Side-chain replacements in a nanobody designed against 5-hydroxyisourate hydrolase

The target is 5-hydroxyisourate hydrolase from Halalkalibacterium halodurans: MSGKVTTHVLDTSCGKPAAGVVVELWRIVEGGESELLTKAVTNQDGRLDKPLLTENKMARGVYELRFQVGDYFLRNGFVNQAYPFLHVIPVRFGLEDVNEHYHVPLLVAPGGYSTYRGS

The starting binder is a nanobody: QLQLVESGGGLVQAGGSLRLSCTASGSTVLFGWFRQGPGKEREFVAYIISIDGNIYYADSVKGRFTISRDNAKNTLYLQMNSLKSEDTAVYYCAALTDYSGDPRFVWGKGTRVTVSS

Here is the predicted structure of the unmutated complex.
């Protein structure tokens, strides 16, 4: 198994990497229950120092990334509300081929986001 | 490496219009305009996300500015109407590259827009 799950978070409101974003990877099981697999924080480049999932941990199934962007915006002073519009961004995806790289960048501003599978 | 070449800045009276253009030398994930006014932080103005075609505008420019793209020329335009003095800034063309599926910001040199009252 040679696959991995990675991300890259970019703050499009100011055109910079988003450092200090908490990112979680969850496994989704039947009935909508979820299991936390990995928790990490983006570095100064907006990346993680290690993949969220790699090699022998790769397994077929449904997963969900959870990006804690509300705390990021509050901590950096970009918003001052108790309940920022975007708080936690969930990205649910399927992992079919355990030998593929699943790179899921997040482009985020206080009022909106875009995500996709990186090529 | 991706290169961005802007043009179209200048001096204009309030209420006037300008059109900025930016030509990219390669493909982009995000293609757009940012600006930095005197003594202010850089902020986004408008950008297009390539994968879904979605367009985003800063609240301060909605209804006055229009972003568009000519894919054949790989050129991005910003039509700026009803200009106000607070629009005075250096406007930067910006893009996110699709380097190995991993986006990175690339910046043009900037073009100055001055709105006189």
């Amino acid at each position: 198994m040679s696959g991995k799950v990675t991300t890259h978070v970019l703050d499009t409101s100011c055109g910079k990497p988003a450092a200090g974003v908490v990112v979680e990877l969850w496994r989704i099981v039947e009935g909508g229950e979820s299991e936390l697999l990995t928790k990490a924080v983006t570095n100064q480049d907006g990346r993680l120092d290690k993949p969220l999932l790699t090699e022998n941990k790769m397994a077929r199934g449904v997963y969900e990334l959870r990006f804690q962007v509300g705390d990021y915006f509050l901590r950096n002073g970009f918003v001052n509300q108790a309940y920022p519009f975007l708080h936690v961004i969930p990205v649910r995806f399927g992992l079919e081929d355990v030998n593929e790289h699943y790179h899921v960048p997040l482009l985020v501003a206080p009022g909106g986001y875009s995500t996709y599978r990186g090529s | 490496q991706l290169q961005l070449v802007e043009s179209g800045g200048g001096l204009v009276q309030a209420g006037g219009s300008l059109r900025l253009s930016c030509t990219a030398s390669g493909s982009t994930v995000l293609f757009g305009w940012f600006r930095q006014g005197p003594g202010k932080e850089r902020e986004f103005v408008a950008y297009i996300i390539s994968i879904d075609g979605n367009i985003y505008y800063a609240d301060s420019v909605k209804g006055r500015f229009t972003i568009s793209r000519d894919n054949a020329k790989n050129t991005l335009y910003l039509q700026m109407n009803s200009l106000k003095s607070e629009d005075t800034a250096v406007y930067y063309c910006a893009a996110l590259t699709d380097y190995s599926g991993d986006p990175r910001f690339v910046w043009g040199k900037g073009t100055r827009v001055t709105v006189s009252s």

All structures and binding outcomes described here come from computation, not measurement. Residues are numbered sequentially along each chain, without an antibody numbering scheme.

The site spans strands and loops. At one side, the target stretch from L10 to K16 meets binder L30, F34, F44, Y47, F105 and W107. Nearby, target H8, R47 and H103 form a polar patch around binder D102, while binder L96 and P103 rest against target L10. Toward the target's C-terminal tail, S114 and Y116 support binder V29, I49 and I51. Each mutant is made from the template, the best design so far, which is initially the starting nanobody.

The first mutant combines Y to V at position 56 with P to T at position 103, and the model predicts impaired binding. Binder Y56 only grazes target Y113 and S114, and valine makes no lasting contact. Threonine gains a hydrogen bond to target H103 but gives up proline's packing on target P105. Either replacement could be responsible.

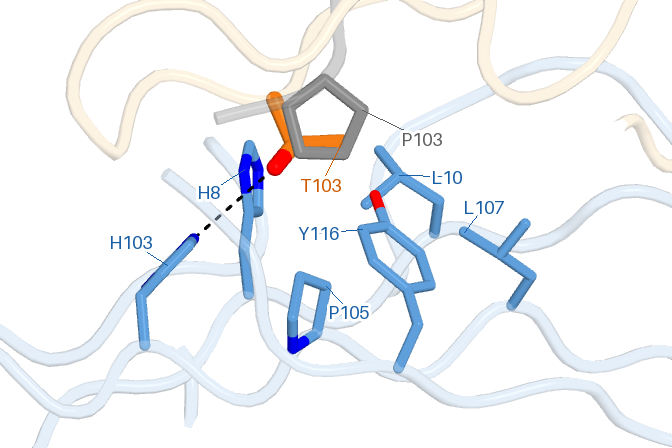
P to T at position 103, with the old side chain gray, the new one orange, and target residues including H8, L10, H103 and P105 blue. Here and below, any dashes link polar atoms that lie close in one sampled model; only those that persist from model to model count as bonds in the text.

After D to T at position 98 and G to H at position 101, the interface is plausibly less stable. Threonine loses a faint contact with target S119, while histidine reaches target Y116 and G118. Binder P103 also loses its backbone hydrogen bond to target H8, so the new contacts may come at a neighbor's expense.

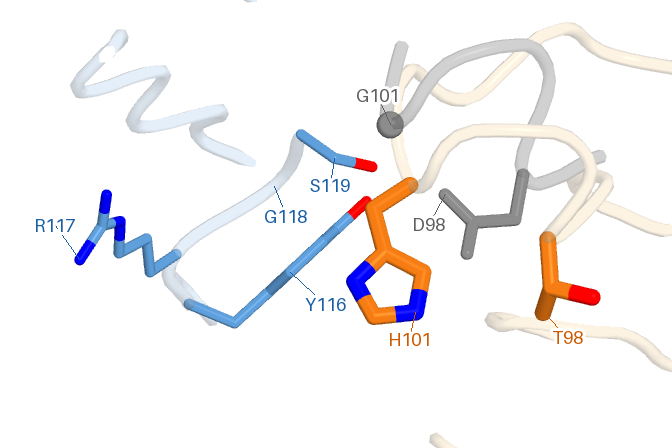
G to H at position 101 and D to T at position 98, with target Y116 through S119.

D to L at position 98 likely leaves complex formation unaffected. Aspartate scarcely reaches target S119, whereas leucine lies against target Y116, but the added packing brings no evident benefit.

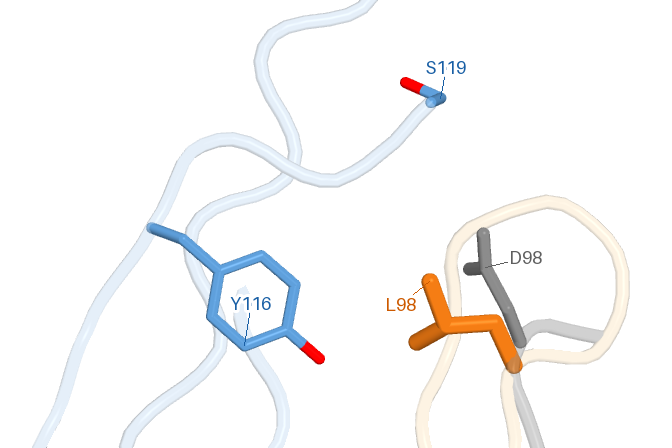
D to L at position 98, with target Y116 and S119.

Relative to the template, V to Y at position 29 with F to S at position 105 greatly weakens the predicted association. The mutant cannot be placed reliably on the target. In the template, V29 touches target Y116, and F105 covers target L10, T12, G15 and K16. Serine probably leaves that surface exposed, although crowding by tyrosine could also contribute.

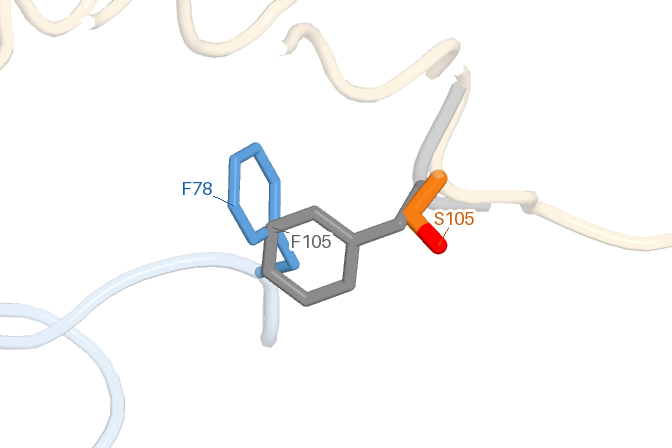
F to S at position 105, with the old binder laid onto the new pose and target F78 drawn.

Under G to S at position 101, the predicted affinity hardly moves. Like glycine, serine only brushes target H103 and S119, perhaps because it is too short to engage them.

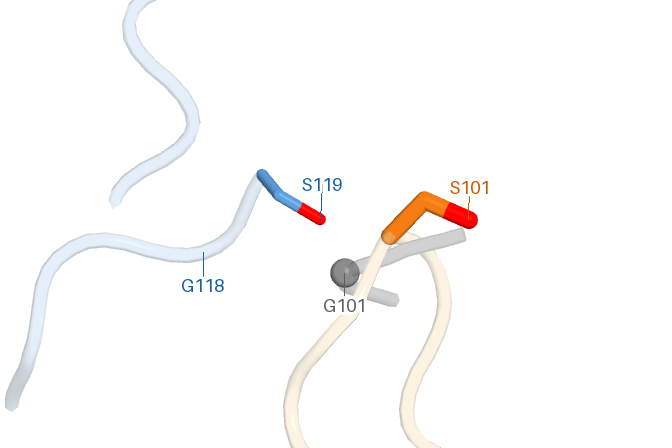
G to S at position 101, with target G118 and S119.

For G to Y at position 101 with R to D at position 104, the model predicts slightly impaired binding. Tyrosine packs against target H103, G118 and S119, and aspartate forms a salt bridge with target R47 where arginine had no stable partner. Both look helpful, so the contacts do not explain the result.

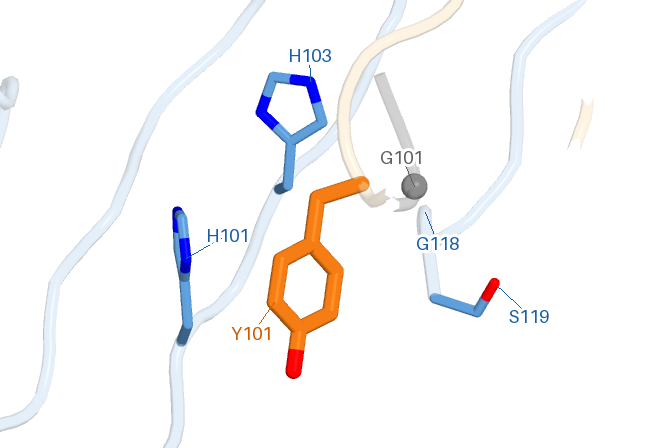
G to Y at position 101, with target H101, H103, G118 and S119.

After T to V at position 97 and G to N at position 101, the interface is plausibly more stable. Neither residue at position 97 keeps contact with the target. Asparagine, unlike glycine, settles against target H101, H103, G118 and S119, hydrogen bonding with the histidines and the S119 backbone. An amide both donates and accepts hydrogen bonds, which may suit this polar corner, though valine could help indirectly. This mutant becomes the template.

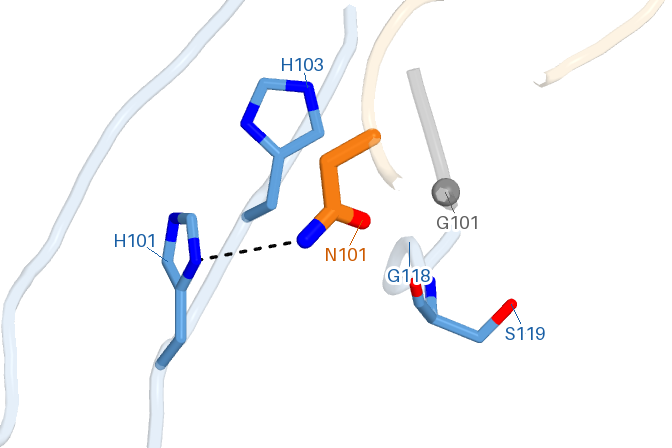
G to N at position 101, with target H101, H103, G118 and S119.

I to F at position 51 with R to K at position 104 likely favors complex formation slightly. Phenylalanine rests on target Y116, which isoleucine only skims in this template. Lysine makes no persistent contact, whereas arginine sat near the like charge of target R47. Aromatic packing or reduced repulsion could account for the gain, and both replacements are carried forward.

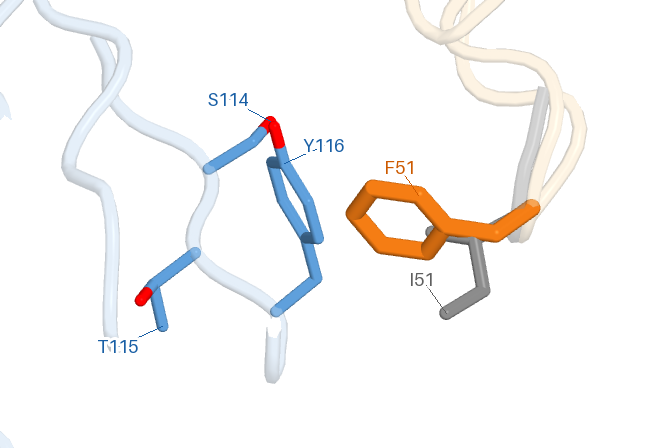
I to F at position 51, with target S114, T115 and Y116.

Relative to this new template, F to L at position 51 does not appreciably alter the predicted association. Leucine only grazes target T115 and Y116, which suggests that the ring's packing is worth little by itself. The template keeps F51.

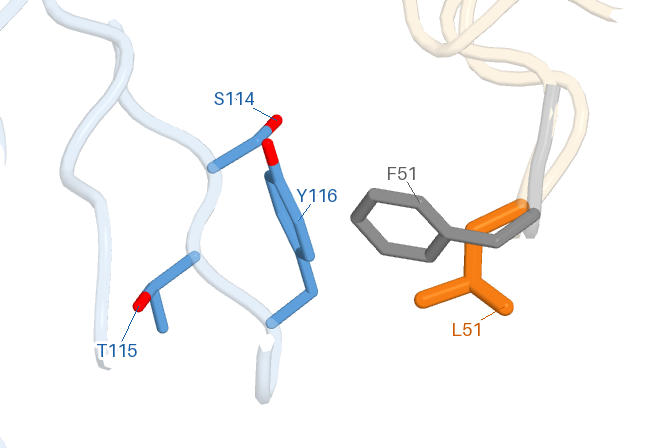
F to L at position 51, with target S114, T115 and Y116.

Under D to I at position 98 and P to L at position 103, the computed affinity moves downward. Binder D98 now touches and hydrogen bonds to target Y116, and isoleucine does neither. Leucine keeps proline's contacts with target H8, L10 and P105 and adds a backbone hydrogen bond to H8. This mutant alone cannot separate the two effects.

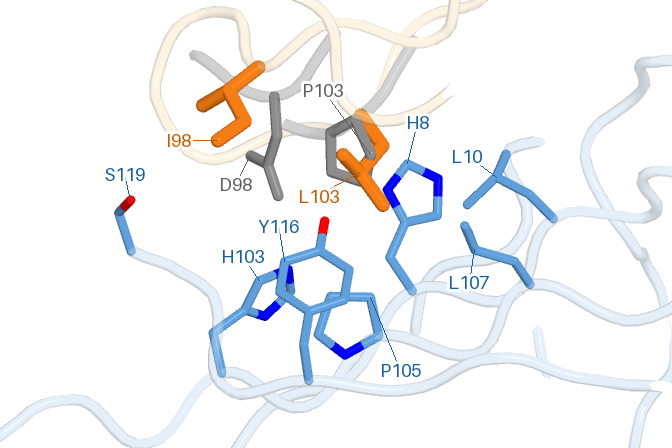
P to L at position 103 and D to I at position 98, with target residues including H8, L10, P105 and Y116.

For F to I at position 51 with N to G at position 101, the model predicts impaired binding. Isoleucine still meets target Y116, but glycine forfeits the hydrogen bonds to target H101, H103 and S119, making position 101 the likelier cause.

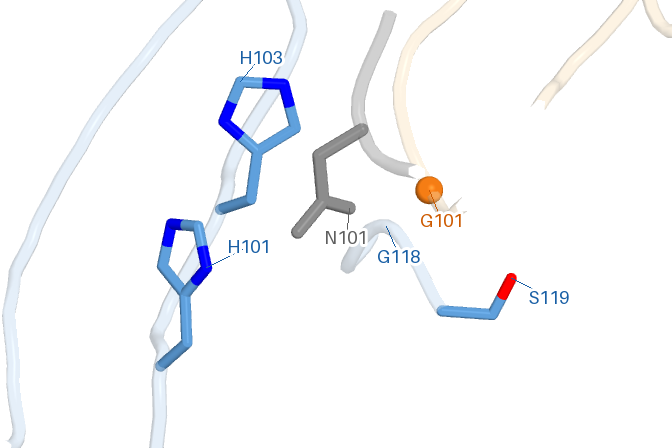
N to G at position 101, with target H101, H103, G118 and S119.

After Y to S at position 47 and F to I at position 105, the interface is plausibly far less stable, and no dependable binding arrangement emerges. In the template, Y47 packs against and hydrogen bonds to target T12, while F105 spreads across the same turn. Smaller side chains probably cannot support it, though their shares of the loss are unknown.

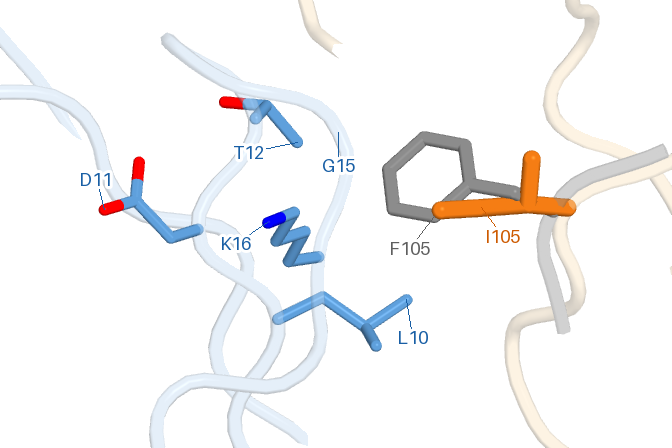
F to I at position 105, with target L10, D11, T12, G15 and K16.

F to M at position 51 with S to Y at position 100 likely disfavors complex formation slightly. Methionine preserves packing on target Y116, while tyrosine loses serine's light touch on target S119. Neighboring binder N101 sheds some contacts with target H101 and H103, which may explain the decline.

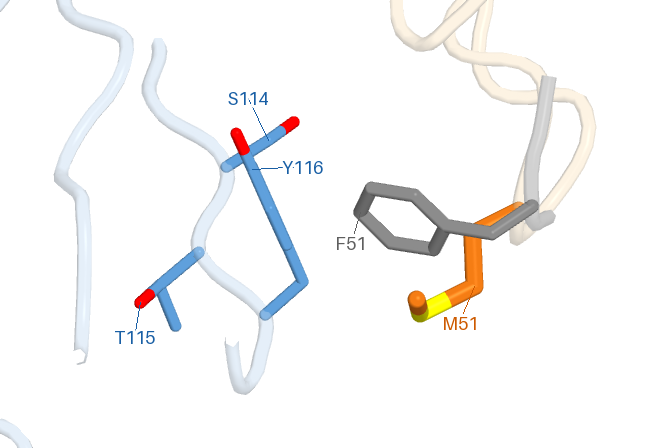
F to M at position 51, with target S114, T115 and Y116.

Relative to the template, N to W at position 101 leaves the modelled association about the same. Tryptophan lacks asparagine's side-chain hydrogen bonds but still lies against target H101, H103 and S119 and keeps the bonds made by its own backbone. The amide therefore seems dispensable if those contacts survive. The template retains N101.

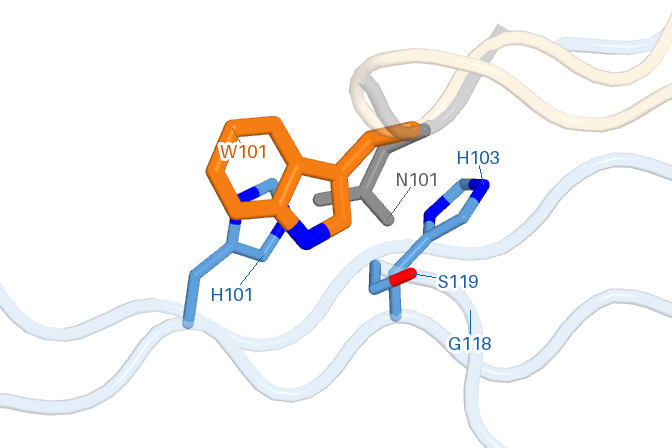
N to W at position 101, with target H101, H103, G118 and S119.

Under V to T at position 97 and N to G at position 101, the predicted affinity falls. Position 97 again stays clear of the target, and glycine barely reaches target H103, G118 and S119. This reversal supports the value of the pair without isolating either member.

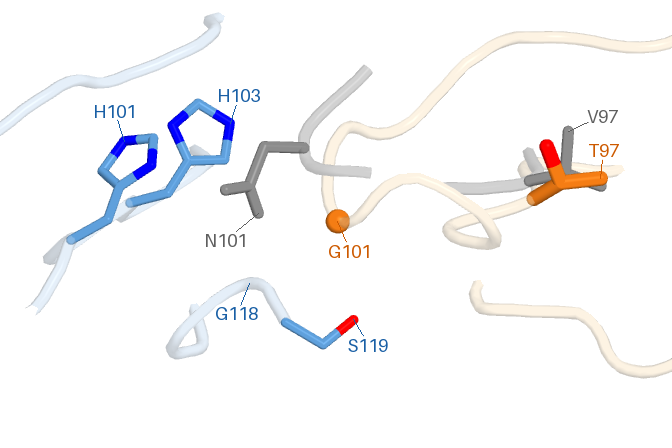
N to G at position 101 and V to T at position 97, with target H101, H103, G118 and S119.

For Y to N at position 47 with N to D at position 101, the model predicts greatly impaired binding. Asparagine at 47 loses tyrosine's hold on target T12, and binder F44 loses its backbone hydrogen bond to target S13. Aspartate still bonds to target S119 but leaves target H101. Loosening around T12 is a reasonable explanation, although the new charge may add to the cost.

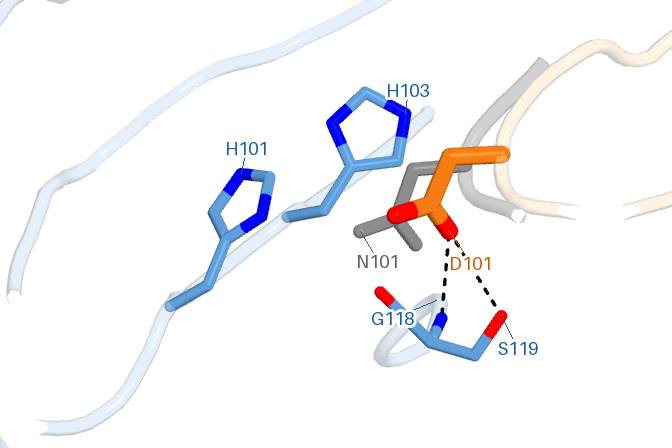
N to D at position 101, with target H101, H103, G118 and S119.

After P to L at position 103 alone, the interface is plausibly more stable, and this mutant becomes the template. Leucine preserves packing on target H8, L10 and P105 and restores a backbone hydrogen bond to H8. Its flexible hydrocarbon side chain may fit this surface better than proline's ring. The earlier mutant containing L103 differs only by D to I at position 98, so its predicted loss traces to that replacement, possibly through the missing hydrogen bond to target Y116.

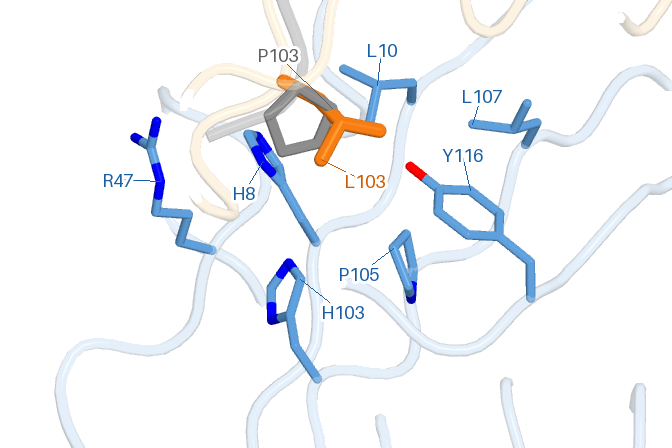
P to L at position 103, with target residues including H8, L10, P105 and L107.

This template is the best design overall, with a confidently modelled interface and predicted binding far better than at the start: QLQLVESGGGLVQAGGSLRLSCTASGSTVLFGWFRQGPGKEREFVAYIISFDGNIYYADSVKGRFTISRDNAKNTLYLQMNSLKSEDTAVYYCAALVDYSNDLKFVWGKGTRVTVSS

It carries I to F at position 51, T to V at position 97, G to N at position 101, P to L at position 103 and R to K at position 104.

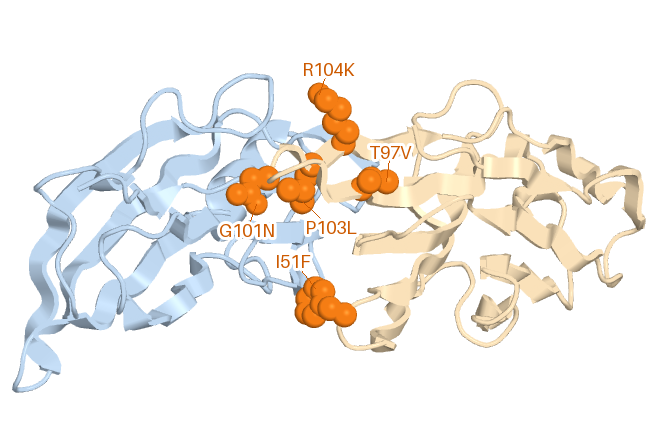
The whole final complex, with the target pale blue, the binder pale orange and side chains that differ from the start shown as orange spheres.

For this target, the predictions favor a binder that holds the turn around target T12 with aromatic side chains, notably Y47 and F105, supported by F34, F44 and W107. They favor hydrophobic leucine at binder position 103 and a residue at 101 that engages the target's histidines and tail, with asparagine and tryptophan performing similarly. In the best design, binder D102 pairs with target R47 and binder D98 bonds to target Y116, while position 51 accepts either phenylalanine or leucine.

The predictions argue against returning to glycine at binder position 101, or placing isoleucine at 98 once aspartate engages the target. Above all, they discourage shrinking the aromatic residues at 47 and 105: every large loss includes such a replacement, although always alongside another change.